Designing a minibinder against an AlpA family transcriptional regulator

The target was an AlpA family transcriptional regulator from Rhodobacterales.

Target sequence: MSQFTSSEIPEARGKNLMTVREVAGELNVGVSTIWRWAKNGDLPQPIKICGSTRWRRADIETLIAIAAA

Starting minibinder: NEEKLKKELKELIEEFEKYAEEAEKYGVDSSAFLEFVKRVKKAKELSFESLAEIDDKMEKIVKELGKIGEKEKAEEYRKAIDRFDDLIEKLYFQ

The two are predicted to dock like this:
Amino acid sequence: MSQFTSSEIPEARGKNLMTVREVAGELNVGVSTIWRWAKNGDLPQPIKICGSTRWRRADIETLIAIAAA
Amino acid sequence: NEEKLKKELKELIEEFEKYAEEAEKYGVDSSAFLEFVKRVKKAKELSFESLAEIDDKMEKIVKELGKIGEKEKAEEYRKAIDRFDDLIEKLYFQ
């Protein structure tokens, strides 16, 4: 299993909840674009954790899969 | 509470202006940021779109500082951007 090599740092890839900055990096757009999309309803609904806004990685990956189709 | 959050955002924008002017001393081109902030300061309303654009432009300044090796300054500005992001989140995404 490749999960144990240092090059894959699976904690970063395997994070289940993503910050706005992480989502922006994953989608290769600016943070401002992520907030605009979230405000317009163009992103999966985020969740609130201890007063912070997060996106589920699975939801972002589903969005990417739909856009690539 | 919204008025207080907007006041804090305006104070951080002033801090960002100082950072952008400082970044120019290191060779980072901050003219687009400074010109945009001048327009925002003339407007009566602080819109989400303006805040988002300020964030994006400030992120680019920090990235350029990192590229030229000014890592301590980039980290200092990053902390201010993190506070700015937190305020935007509170104002729009509770």

All structures and effects on binding described here were computed, not measured.

The first variant made the change D56E in helix 3 of the binder. The starting design had no reliable placement on the target, so D56 had no known partners. Predicted binding was essentially unchanged. Lengthening the acidic side chain left the placement uncertain, and the starting design remained the running best.

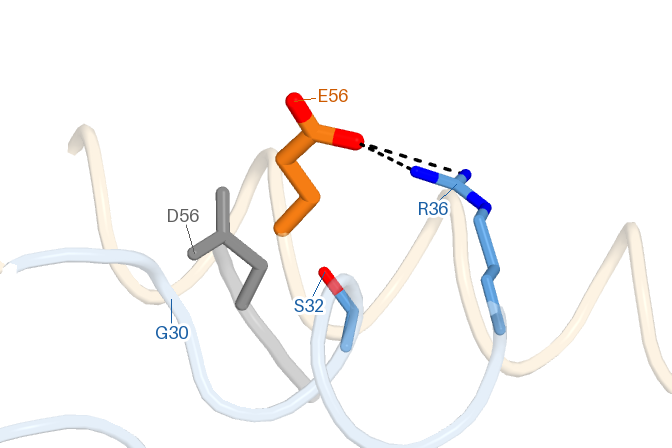
D56E beside target G30, S32 and R36, with the old side chain in gray, the new one in orange and target residues in blue. Here and below, any dashes link polar atoms that lie close in one sampled model; the text follows the consensus of the predictions, so the two can differ.

The next variant combined F48Y and A52Q in helix 3 with R78Q in helix 4, again at positions without established contacts. The calculation disfavored it. It too lacked a dependable binding mode, so no contacts could explain the result.

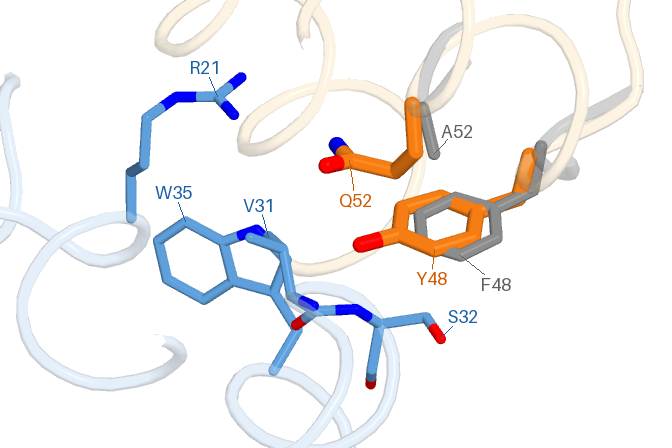
F48Y and A52Q with target R21, V31, S32 and W35.

A52L, made alone, replaced the same small alanine with a larger hydrophobic residue. This variant was predicted to bind better and became the running best. The binder now took up a defined position, with L52 resting against S32, W35 and R36 in a target helix. Leucine probably reached nonpolar surface, on the tryptophan ring and the arginine stem, that alanine was too short to cover.

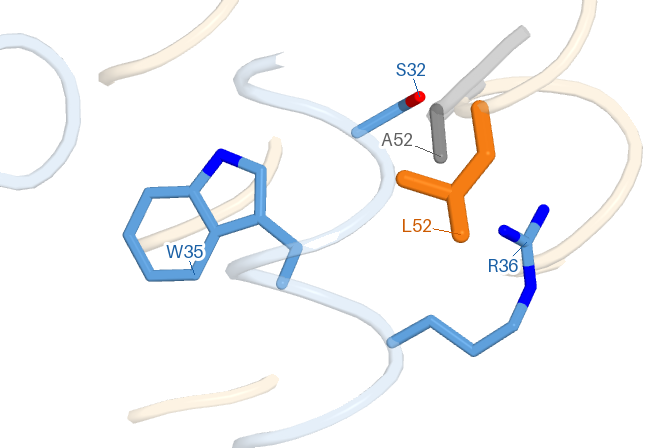
A52L with target S32, W35 and R36.

F48Y, D85V and E89H were then tried together. Binder F48 had lain against target W35, R36 and K39, and D85 had formed a salt bridge with target R21. Binder E89 had touched target W35, S52 and T53, hydrogen bonding to T53, including its backbone. Predicted binding was far worse. The model could no longer place the binder reliably, and no single change could be blamed.

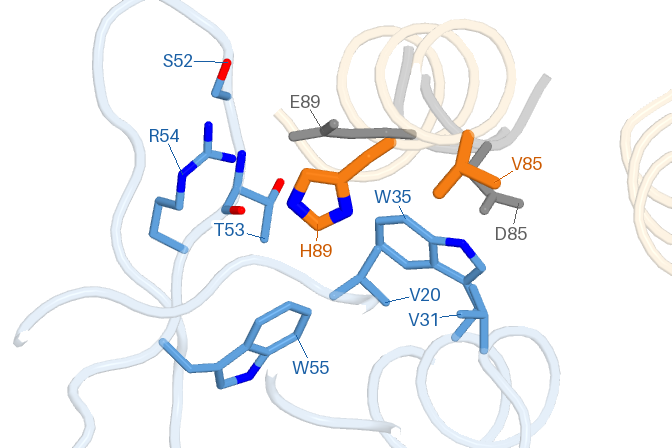
E89H and D85V with target residues including V31, W35, S52 and T53.

Another variant carried L52D, D56Y and D82W. Binder L52 had covered the patch around target W35, D56 had hydrogen bonded to target S32, and D82 had paired with target R21. The calculation strongly disfavored this set, and the defined binding mode vanished. Burying an aspartate in place of leucine may have been costly, though the new aromatic residues could also have interfered.

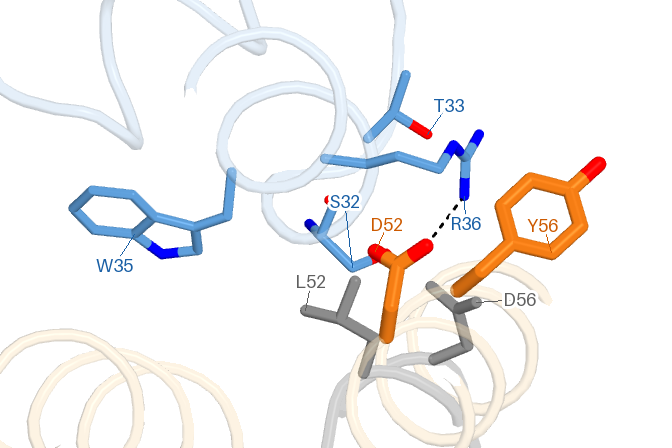
L52D and D56Y with target S32, T33, W35 and R36.

L52K changed only the leucine that met target S32, W35 and R36. It was predicted to bind far worse, with no convincing placement. Lysine would bring a positive charge close to target R36 and is costly to shield from water. Together with A52L, this suggested that the site needed hydrophobic bulk.

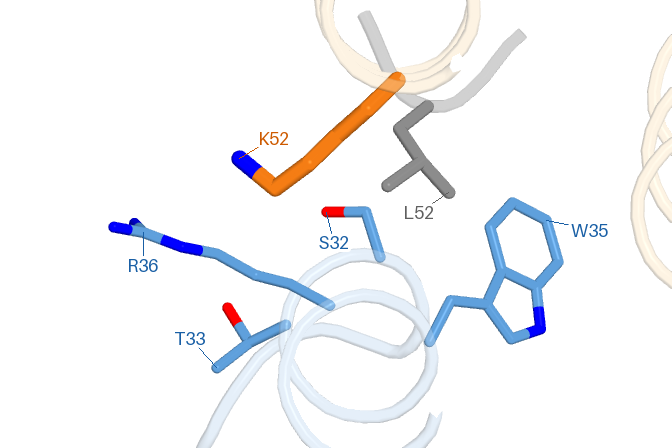
L52K with target S32, T33, W35 and R36.

L52N came next, along with R78F and E89Q. Besides the leucine, these replaced binder R78, which had lain against the like-charged target R21, and the glutamate that hydrogen bonded to target T53. The variant was heavily disfavored by the calculation. Its placement was uncertain, which fit a poor tolerance for polar residues at binder position 52, although the three effects could not be separated.

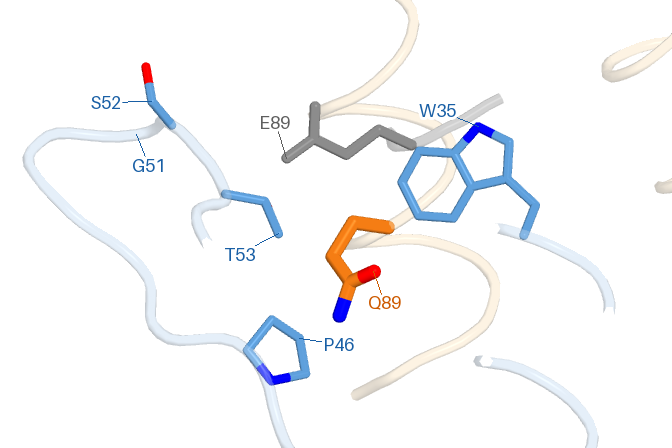
E89Q with target W35, P46, G51, S52 and T53.

E89Q appeared again with E59K and I88M. Binder E59 had formed a salt bridge with target R21, I88 had leaned on target W35, and E89 had bonded to target T53. Binding was predicted to be much worse, and no stable arrangement emerged. Losing two negative charges and adding a positive one plausibly suited this basic target surface poorly.

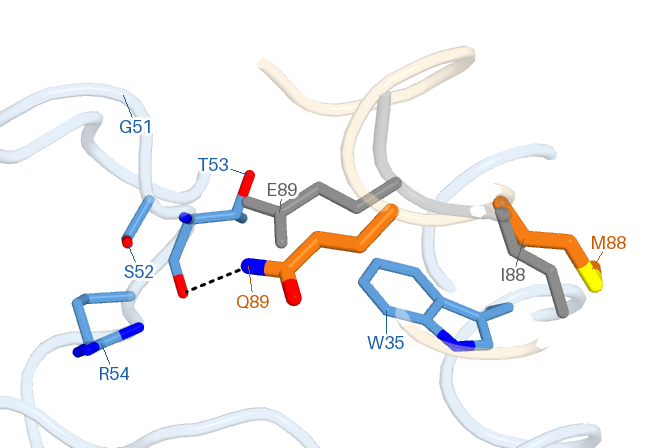
E89Q and I88M with target W35, G51, S52, T53 and R54.

The following variant joined F48Y, R78W and Q94E. Binder F48 had contacted target W35, R36 and K39, R78 had adjoined target R21, and the terminal Q94 had hydrogen bonded to the backbone of target G51. The calculation went strongly against it. With no trustworthy model of the complex, the cause stayed unclear. Every variant containing F48Y had fared poorly, but none had tested it alone.

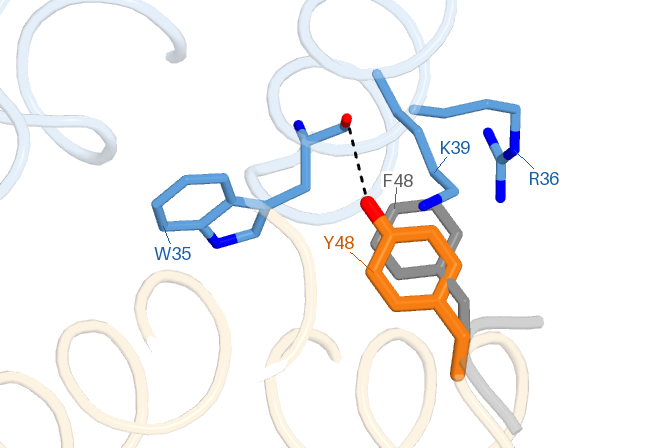
F48Y with target W35, R36 and K39.

N1S altered the binder's first residue, which had no lasting contact with the target. It made no real difference to predicted binding. The serine also stayed clear of the interface, and the change was not kept.

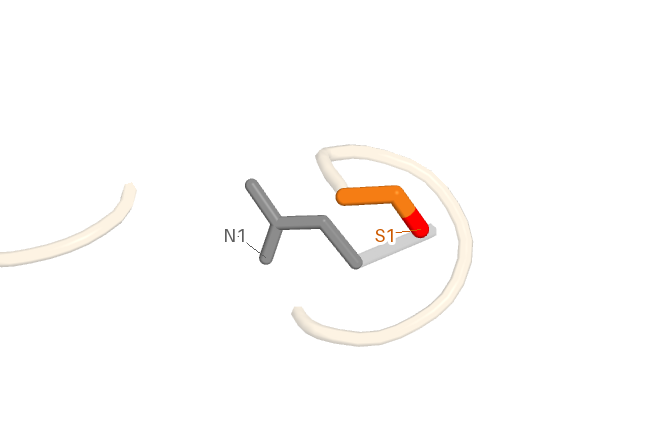
N1S, with no target residue near enough to be drawn.

D82N removed the charge from a binder aspartate that had paired with target R21. The calculation rated it about level with the running best, and it was set aside. N82 still touched R21, but binder E59 and D85 also lost their salt bridges to that arginine. Meanwhile binder R78 no longer held its charge near R21, and D85 gained contact with target V31. Either these shifts balanced out or the salt bridges contributed little.

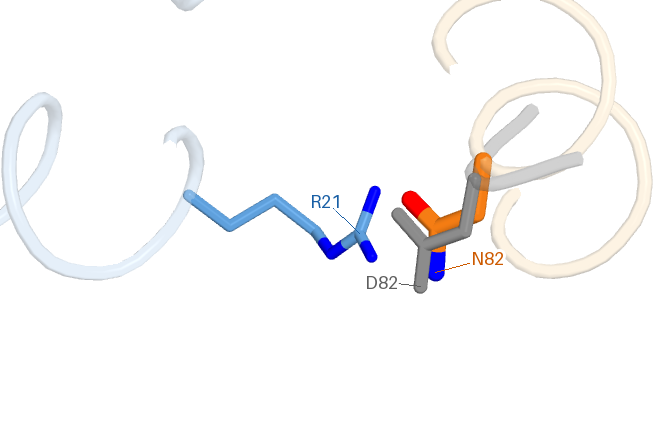
D82N with target R21.

D56N, D85M and E89R together replaced binder acids that had engaged target S32, R21 and T53, respectively. This variant was predicted to bind far worse and had no well-defined position on the target. The shift toward positive charge, particularly an arginine at position 89, was a plausible but unisolated cause.

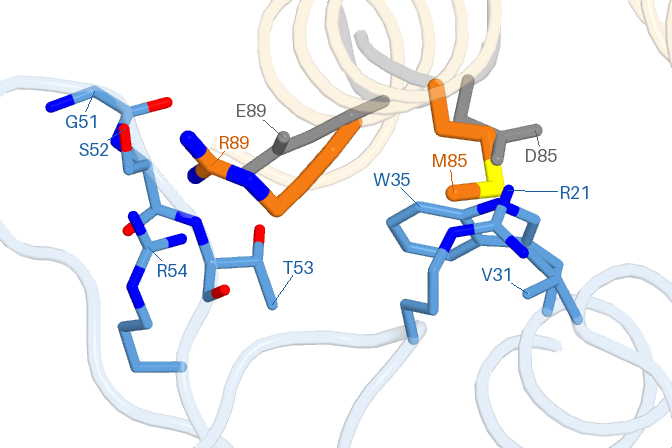
E89R and D85M with target residues including R21, V31, W35 and T53.

E11K, D55A and D85F were introduced as a group. Binder E11, in helix 1, had made no persistent target contact, D55 had only grazed target V31 and S32, and D85 had paired with target R21. Predicted binding was far better, and all three changes entered the running best. F85 settled against target V31, S32 and W35, while K11 and A55 made no steady contact. Binder I88 lost touch with W35, and E89 no longer nestled against T53 but kept its hydrogen bonds. The aromatic ring probably extended the hydrophobic patch beside binder L52, though its share of the gain was not isolated. Valine and methionine at position 85 had been tried only alongside changes to E89, so they offered no clean comparison.

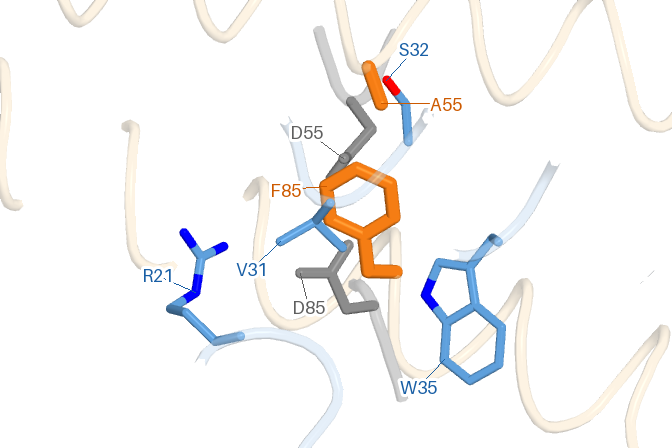
D85F and D55A with target R21, V31, S32 and W35.

E89F replaced the binder glutamate that touched target W35 and hydrogen bonded to target T53. The calculation disfavored it by a wide margin. F89 contacted target W35, P46, K48 and T53, and binder F93 reached target Q45, but the hydrogen bonds were gone and F85 lost contact with target S32. Broader packing apparently could not replace polar bonds at the target's strand.

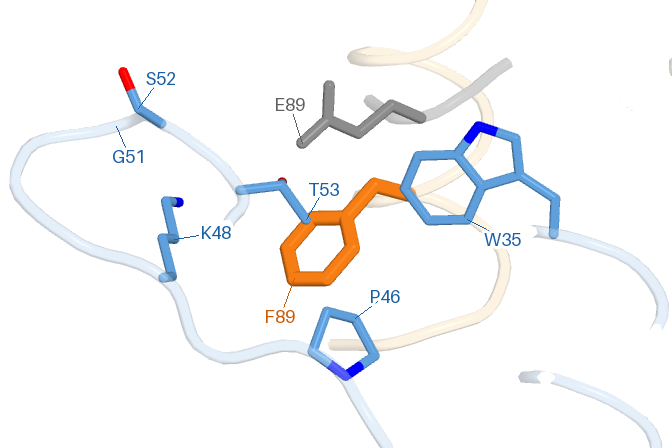
E89F with target W35, P46, K48, G51, S52 and T53.

F93H changed a residue in the binder's terminal loop that had rested on target W35, A38 and K39. Predicted binding stayed about the same, so F93 was retained. The histidine instead touched target K48 and hydrogen bonded to T53. Binder D56 gained a salt bridge with target R36, and I88 and E89 regained packing on W35 and T53. However, binder F48 left R36, and E59 and R78 lost their charge interactions with target R21. One set of contacts seemed to have been traded for a comparable one.

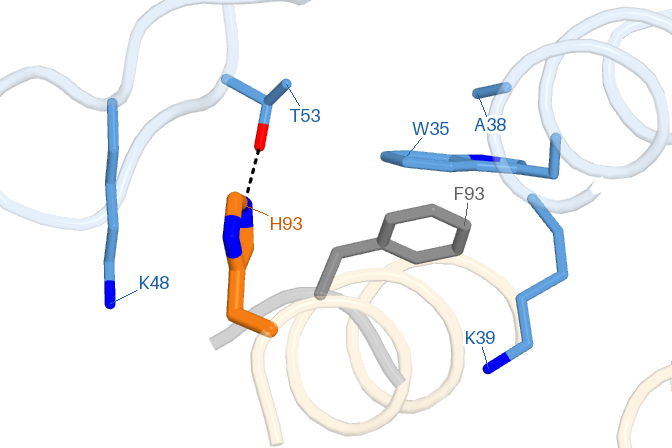
F93H with target W35, A38, K39, K48 and T53.

E89D shortened the binder acid that met target W35 and T53 by one carbon. It was favored by the calculation and joined the running best. D89 kept the W35 contact and the hydrogen bonds, fitted against T53, and added a salt bridge with target K48. The shorter side chain probably held its carboxylate where it could serve both T53 and K48. Every variant lacking an acid here had been disfavored.

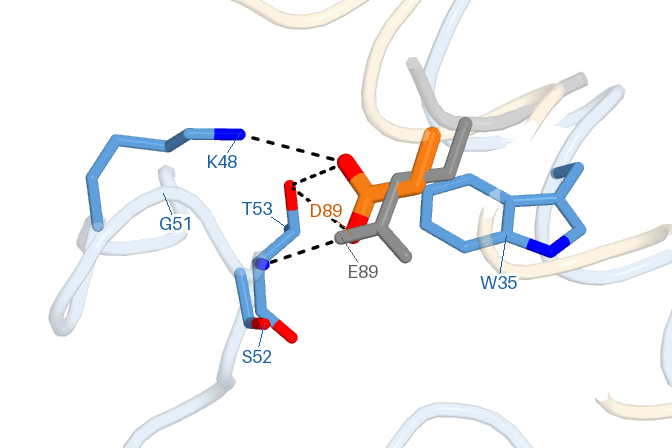
E89D with target W35, K48, G51, S52 and T53.

F48E put an acid in place of the binder ring that lay across target W35, R36 and K39. The variant was predicted to bind worse. E48 touched only K39, forming a salt bridge with it. Binder D56 gained a hydrogen bond to target S32, while F93 lost contact with target A38. An exposed ion pair was probably worth less than the ring's cover over W35 and R36.

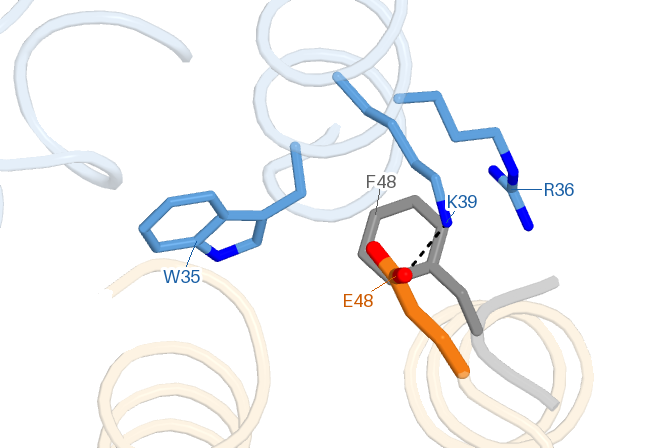
F48E with target W35, R36 and K39.

The best design overall carried E11K, A52L, D55A, D85F and E89D. It had a confidently modelled interface and was predicted to bind far better than the starting design.

Final minibinder: NEEKLKKELKKLIEEFEKYAEEAEKYGVDSSAFLEFVKRVKKAKELSFESLLEIADKMEKIVKELGKIGEKEKAEEYRKAIDRFFDLIDKLYFQ

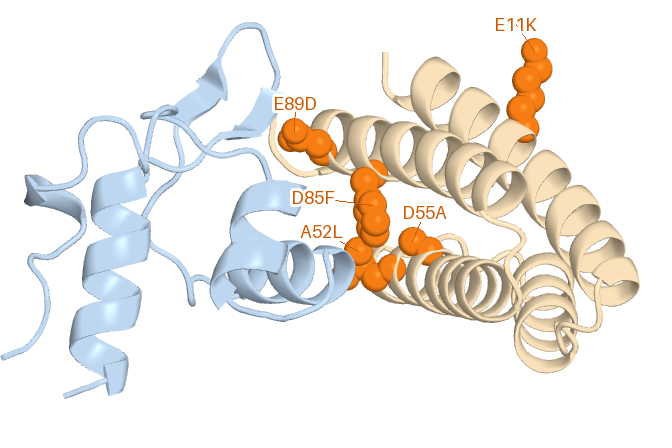
The final complex, with the target in pale blue, the binder in pale orange and side chains that differ from the start as orange spheres.

For this target, the predictions favored hydrophobic cover around W35 and its helix. Leucine at binder position 52 and phenylalanine at 48 had the clearest support, and phenylalanine at 85 belonged to a strongly favored combination. Binder F93 also covered W35, although histidine did about as well there. Beside this patch, the predictions favored a short acid at binder position 89, hydrogen bonding to target T53 and pairing with target K48. Salt bridges from binder E49 to target R36 and from binder E59 and D82 to target R21 completed the interface, but E49 was never varied and those to R21 appeared expendable.

The calculations argued against lysine, and probably other polar residues, at binder position 52, against giving up the acid at 89, and against trading the ring at 48 for a salt bridge. They favored matching each side chain to its own patch of target, with nonpolar groups over the tryptophan and a carboxylate at the neighboring strands.